# Designing a minibinder against a Chlorobium cyclic nucleotide-binding protein

The target was a cyclic nucleotide-binding protein from Chlorobium, possibly just one domain of it. The site ran along its N-terminal helical stretch and onto neighboring strands. All structures and outcomes here were computed, and none came from an assay.

Target sequence: MIHEMAIQKLELEMQNEELLQAREELKEGLERFTRLYDFSPAGYVTLAYDSTIIEINLTGAKILGVERSLLAGDRFGRFITQNDLTIFNALLDRVFKLKKPGSCEVALMNCNASQREKEVDGAIPDQDSVKPRSLRIKAVASEDGQECLMVFLH

Starting binder, 94 residues in two helices: RRDRDRRDIREYRRIIRRLRRNIRIVKSLERQKRRLLRRIKRMLEVQPNNEELKRFIRRIEAILRSLRRLRRLLERRLRRVRRERRDVRRRRRR

Modelled complex:
Amino acid sequence: MIHEMAIQKLELEMQNEELLQAREELKEGLERFTRLYDFSPAGYVTLAYDSTIIEINLTGAKILGVERSLLAGDRFGRFITQNDLTIFNALLDRVFKLKKPGSCEVALMNCNASQREKEVDGAIPDQDSVKPRSLRIKAVASEDGQECLMVFLH
Amino acid sequence: RRDRDRRDIREYRRIIRRLRRNIRIVKSLERQKRRLLRRIKRMLEVQPNNEELKRFIRRIEAILRSLRRLRRLLERRLRRVRRERRDVRRRRRR
């Protein structure tokens, strides 16, 4: 009885060190995830079926030209040209309804607010006047089918 | 005698409380690591050739195996300590 209780107390003290180590490993893993997610060269965005933005990484917000805090709750489809919305919506249908990964290429709309804020004159007309920016998208559904993760590059 | 048994019951109660707290902490760490793992696996699905993501997944999976072993050990110890307290309580009644 007394020997067994002393053993239990000793084991609890050893467990404190194991728990501390596990907490540090979790913290390190979360920090590494943040670096991989936010500083990826690609944009990552999590969408609902109606293209509502649930979460976006820092690179994704930069590609769209809008501060990340302003993007939550907005629709990703707003940034796609009208001509390519059908292609984008077909991707969403494939991922959400068929539960299959998909890809597409769509043109980004030129955001006048972003261009106006810089007040850049005709110094770069060839880039914007010739072709809209193209966005290559790959997408997969979440396990529960309620969300979609997209990776995108331009 | 009875004073010792009363003291032992109080000590077992303390040990049980700490074991329950430690089990809750491990379960919380397991949940957080599983959530992290799911997010990284989805990133790998859209970028299947990303070797850094694959290495990260393997590391997280190893950590989850260690946490699961620790949780099971703590749960076994909790059952043992509860049995020991029950035995002390039975002696006290007699």
């Amino acid at each position: 009885m007394i020997h067994e209780m002393a053993i239990q107390k000793l084991e609890l003290e050893m467990q404190n060190e194991e728990l501390l180590q596990a907490r540090e490993e979790l913290k390190e893993g979360l920090e590494r995830f943040t670096r991989l997610y936010d500083f990826s060269p690609a944009g990552y965005v999590t969408l609902a079926y109606d293209s509502t933005i649930i979460e976006i990484n820092l690179t994704g917000a930069k590609i769209l030209g809008v501060e990340r805090s302003l993007l939550a709750g907005d629709r990703f489809g707003r940034f796609i040209t009208q001509n390519d919305l059908t292609i984008f919506n077909a991707l969403l249908d494939r991922v959400f309804k068929l539960k299959k990964p998909g890809s597409c290429e769509v043109a980004l709309m030129n955001c006048n607010a972003s261009q106006r804020e810089k007040e850049v004159d005709g110094a770069i007309p060839d880039q914007d006047s010739v072709k809209p920016r193209s966005l290559r998208i790959k997408a997969v559904a979440s396990e529960d089918g309620q969300e979609c993760l997209m990776v995108f590059l331009h | 005698r009875r004073d010792r048994d009363r003291r032992d019951i109080r000590e077992y109660r303390r040990i049980i409380r700490r074991l329950r707290r430690n089990i809750r902490i491990v379960k919380s760490l397991e949940r957080q690591k599983r959530r992290l793992l799911r997010r990284i696996k989805r990133m790998l699905e859209v970028q299947p050739n990303n070797e850094e993501l694959k290495r990260f997944i393997r590391r997280i999976e190893a950590i989850l195996r260690s946490l699961r072993r620790l949780r099971r050990l703590l749960e076994r110890r909790l059952r043992r300590v509860r049995r020991e307290r029950r035995d002390v309580r039975r002696r006290r009644r007699r």

Each round changed the current lead, the best binder so far, and was compared with it.

## Along the target's helical stretch

Round 1 tried p.Leu36Thr in the binder's first helix, where leucine lay against target Gly29 and Phe33. The variant ranked far worse and was dropped. Threonine reached only Phe33, and binder Met43 lost its contact with that ring. A short, polar side chain probably could not fill the space above the glycine.

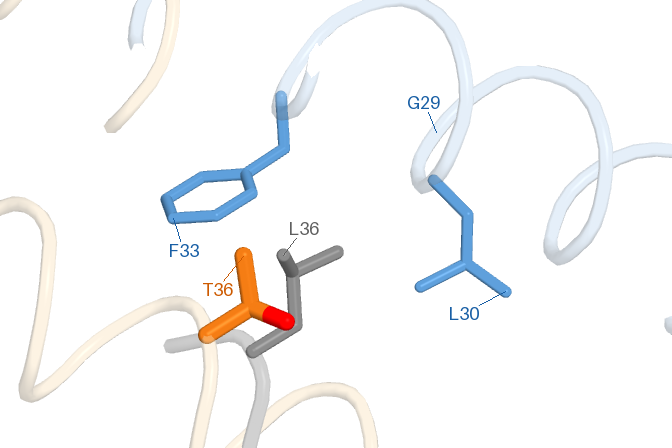
The binder's p.Leu36Thr substitution, with the old side chain gray, the new one orange, and target Gly29, Leu30 and Phe33 blue. In every panel, a dashed line is a polar contact in that particular model; the text counts only contacts that most of the models share.

In round 2, p.Leu73Arg replaced a second-helix leucine that had no consistent target contact. The predicted effect was positive, and this became the current lead. Arginine formed a salt bridge with target Glu18, so its length and charge apparently put an idle position to use.

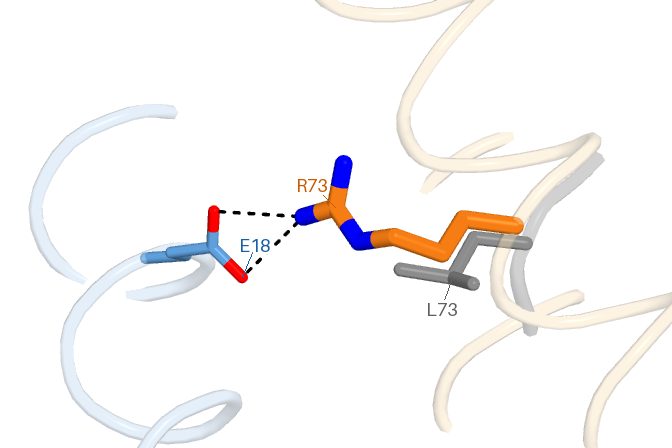
Binder p.Leu73Arg beside target Glu18.

Round 3 made p.Asp8Glu near the binder's N-terminus, where aspartate rested on target Met5. The ranking hardly moved, and aspartate stayed. Glutamate only grazed Met5, suggesting that this peripheral contact mattered little.

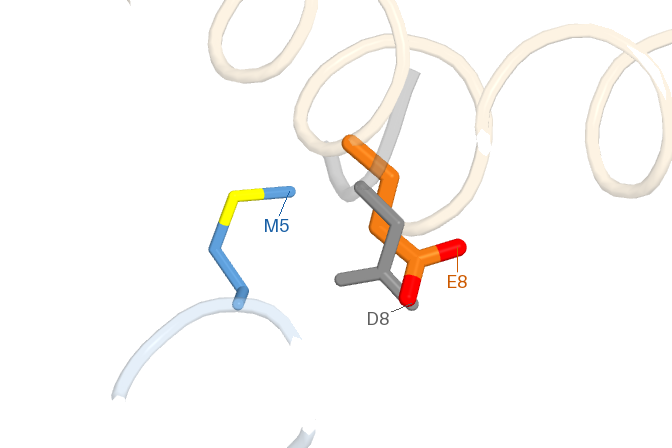
Binder p.Asp8Glu beside target Met5.

Round 4 introduced p.Leu36Glu, replacing the leucine that in the current lead touched target Gly29, Leu30 and Phe33. It was a far poorer predicted binder and was discarded. Glutamate just brushed Leu30, and binder Lys33 lost its hydrogen bond to the backbone of target Glu25. As with threonine, a polar group seemed ill suited to this hydrophobic patch.

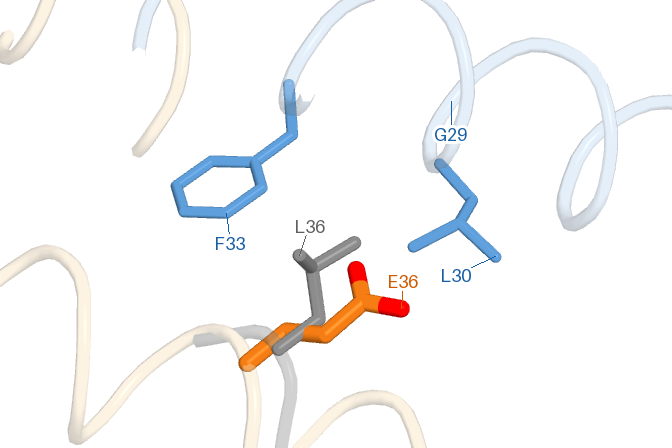
Binder p.Leu36Glu with target Gly29, Leu30 and Phe33.

Round 5 tested p.Leu74Asp at a second-helix position that leaned on target Gln15. The predicted effect was neutral, so leucine remained. Aspartate hydrogen-bonded to Gln15, perhaps making up for the lost packing.

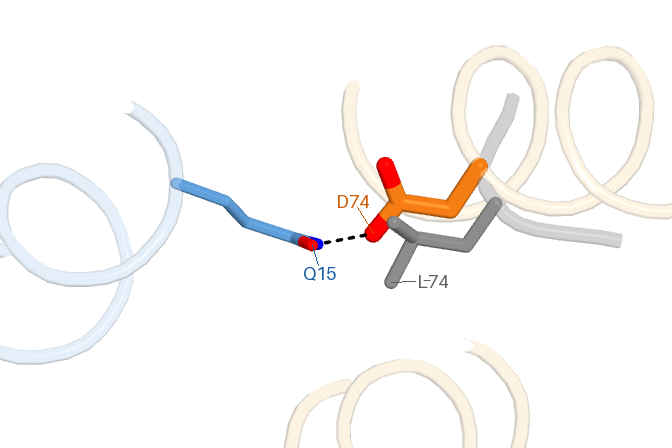
Binder p.Leu74Asp beside target Gln15.

## Where the helices meet the strands

In round 6, p.Gln47Glu altered the binder's connecting loop, where glutamine hydrogen-bonded to target Tyr44 and touched Val151. The variant ranked level with the current lead and was not kept. Glutamate preserved the hydrogen bond but lost Val151, a contact that appeared dispensable.

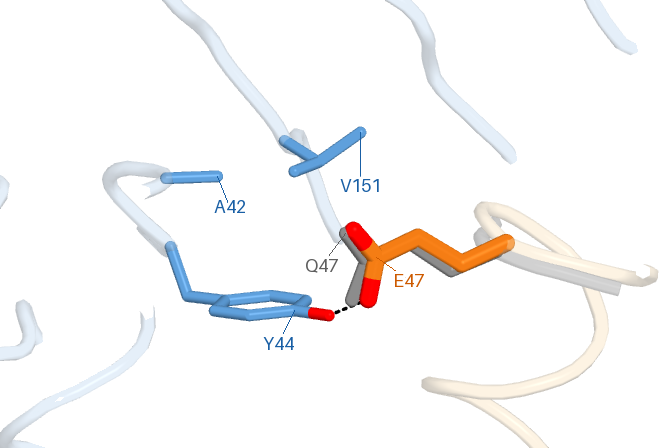
Binder p.Gln47Glu near target Ala42, Tyr44 and Val151.

Round 7 made p.Met43Gly late in the first helix, where methionine nestled among target Phe33, Tyr37 and Tyr44. It underperformed heavily in silico and was dropped. The complex could not be modelled with confidence, so no new contacts could be assigned. Glycine presumably left the aromatic pocket empty, and may also have loosened the helix.

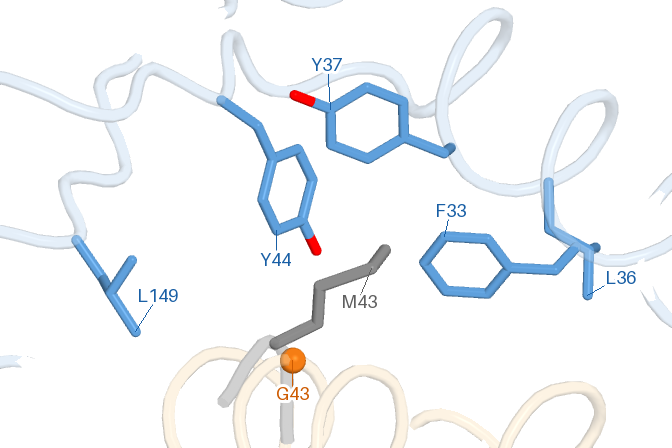
Binder p.Met43Gly with target Phe33, Leu36, Tyr37, Tyr44 and Leu149.

## The two binder helices

Round 8 combined p.Leu53Phe and p.Arg77Asn in the second helix. Leu53 had only skimmed target Leu36 and Tyr44, while Arg77 lay against target Glu11 and formed a salt bridge with it. The pair ranked better, and both substitutions entered the current lead. Phe53 settled onto target Leu36, whereas Asn77 gave up the salt bridge and made only glancing contact with Glu11 and Gln15. Fuller hydrophobic packing was a plausible explanation, but neither substitution was tested alone.

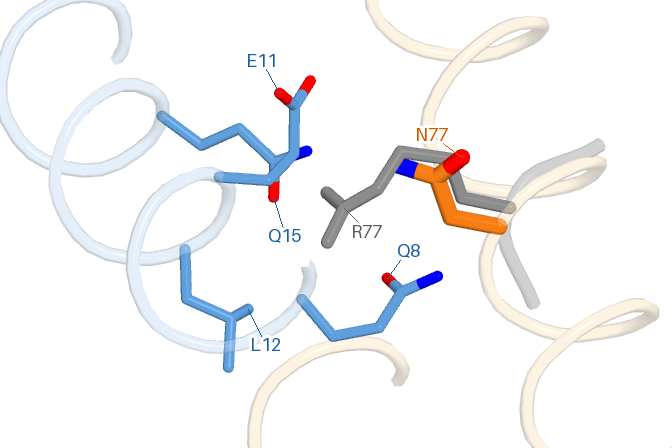
Binder p.Arg77Asn with target Gln8, Glu11, Leu12 and Gln15.

Round 9 tried p.Lys27Arg at a first-helix position with no lasting target contact. The prediction was essentially unchanged, and lysine stayed. Arginine found no partner either, as might be expected of a like-for-like swap away from the interface.

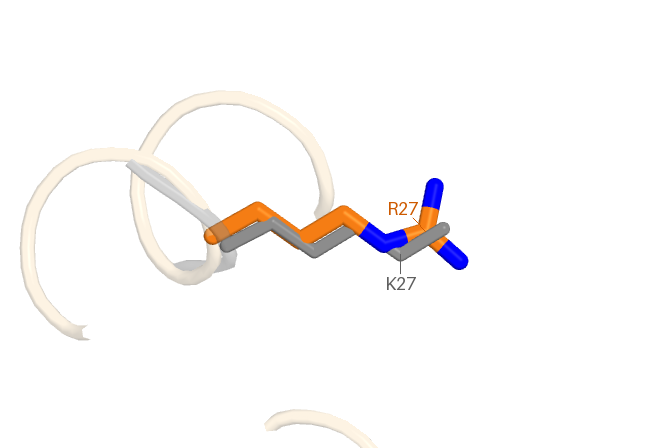
Binder p.Lys27Arg, with no target residue near enough to draw.

Round 10 brought p.Asn22Val to the first helix, where asparagine sat against target Leu19. The predicted effect was strongly negative, and the substitution was rejected. Valine made only faint contact with target Leu12 and Leu19. Its branched shape may have fitted poorly, and it had no amide to offer the nearby polar residues.

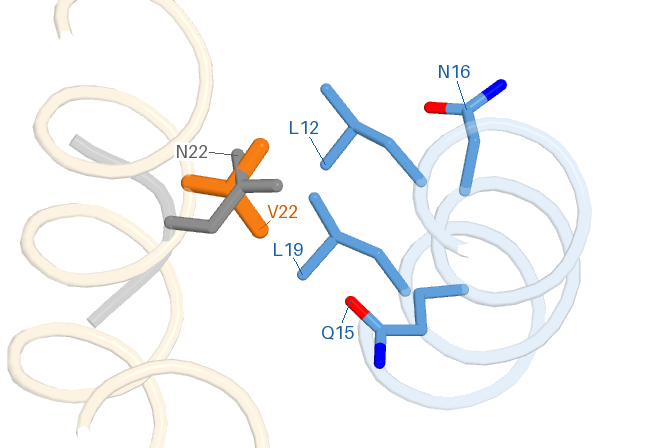
Binder p.Asn22Val with target Leu12, Gln15, Asn16 and Leu19.

Round 11 paired p.Leu29Val with p.Ile40Asn, both in the first helix. Leu29 had spanned target Ala22, Arg23 and Leu26, and Ile40 had lightly touched target Phe33 and Leu36. This design ranked far worse, so neither was kept. Val29 retained only Leu26, and Asn40 lay against Phe33 while binder Met43 lost that contact. Shorter reach at 29, polarity at 40, or both could have been responsible.

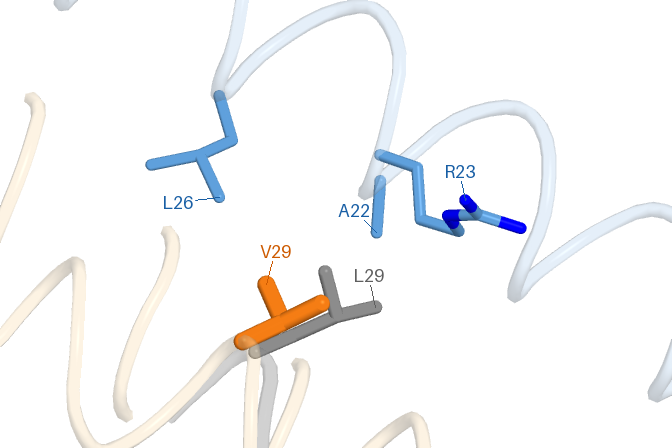
Binder p.Leu29Val with target Ala22, Arg23 and Leu26.

## The strands and the aromatic pocket

Round 12 tested p.Val46Trp at the end of the first helix, where valine rested on target Ala139, Val140 and Val151. The result was a much poorer predicted binder, which was set aside. Tryptophan instead contacted target Tyr37, Tyr44, Leu149 and Met150, and hydrogen-bonded to the Leu149 backbone. Meanwhile binder Arg42 lost its hold on target Ala141 and Ser142, and binder Glu45 left Val140. The bulky ring probably gained its contacts by displacing the helix end.

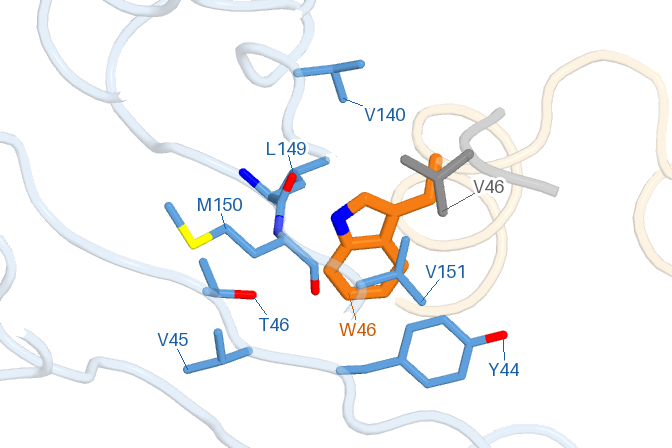
Binder p.Val46Trp among target residues including Tyr44, Val140, Leu149, Met150 and Val151.

In round 13, p.Met43Ile replaced the methionine lying among target Phe33, Tyr37 and Tyr44. It performed on a par with the current lead in silico, and methionine stayed. Isoleucine kept Phe33 and Tyr44 and exchanged Tyr37 for Leu149. Taken with the glycine result, this suggested that the pocket needed hydrophobic bulk but allowed some variety in shape.

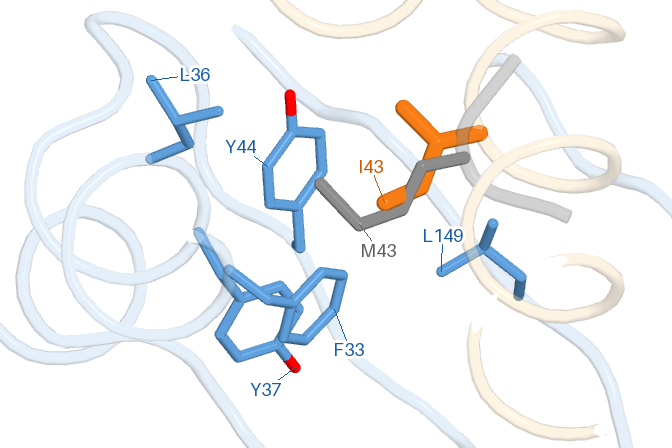
Binder p.Met43Ile with target Phe33, Leu36, Tyr37, Tyr44 and Leu149.

## Toward the target's N-terminus

Round 14 made p.Leu74Ile, at the binder leucine resting on target Gln15. It outperformed the current lead in silico and took its place. Isoleucine also lay against Gln15, and binder Asn22 gained a hydrogen bond to that glutamine. Since aspartate had matched leucine, hydrophobicity alone was an unlikely explanation; isoleucine's shape may have helped position Gln15.

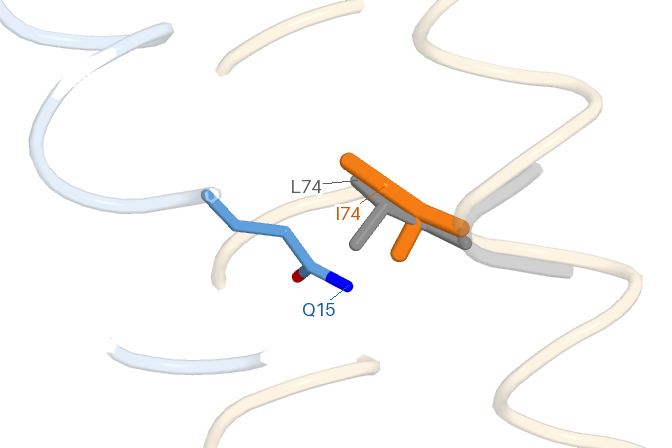
Binder p.Leu74Ile beside target Gln15.

Round 15 tried p.Tyr12Ala early in the first helix, where tyrosine touched target Met5. The two designs ranked about equally, and tyrosine was retained. Alanine still reached Met5, as did binder Ile15, so the ring seemed unnecessary.

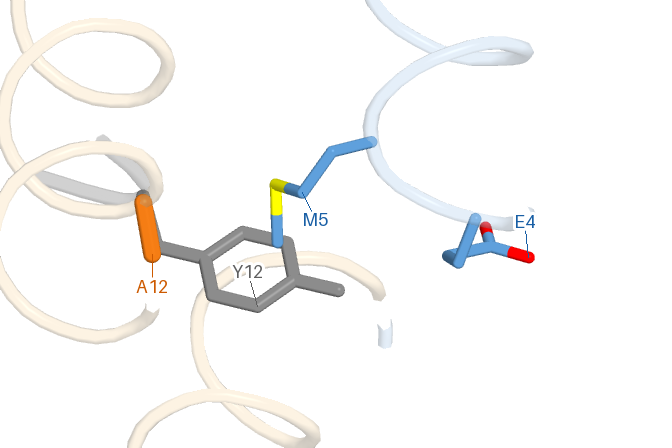
Binder p.Tyr12Ala near target Glu4 and Met5.

## What the target asks of a binder

The best design came from round 14 and carried p.Leu53Phe, p.Leu73Arg, p.Leu74Ile and p.Arg77Asn. It ranked far better than the start, with a confidently predicted interface.

Final sequence: RRDRDRRDIREYRRIIRRLRRNIRIVKSLERQKRRLLRRIKRMLEVQPNNEEFKRFIRRIEAILRSLRRLRRRIERNLRRVRRERRDVRRRRRR

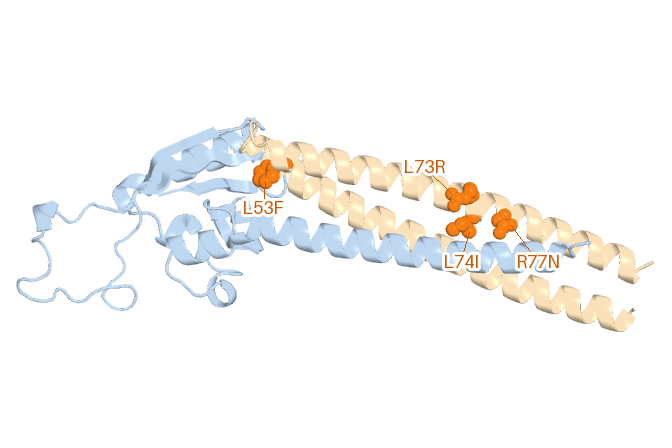
The final complex, with the target pale blue, the binder pale orange, and side chains that differ from the start as orange spheres.

The predictions favored a hydrophobic center around target Phe33: leucine at binder position 36, and methionine or isoleucine at 43. Binder Phe56 also covered this patch but was never varied. Compact Val46 suited the target's strands. Keeping binder Leu29 and Ile40 was favored, as was combining Phe53 with Asn77, though each was tested only as a pair.

Further along, the predictions favored binder Arg73 opposite target Glu18, and binder Asn22 and Ile74 around target Gln15. Binder positions 8, 12, 27 and 47 tolerated the substitutions tried. The computed results argued against polar or charged residues at 36, glycine at 43, valine at 22 and a bulky ring at 46.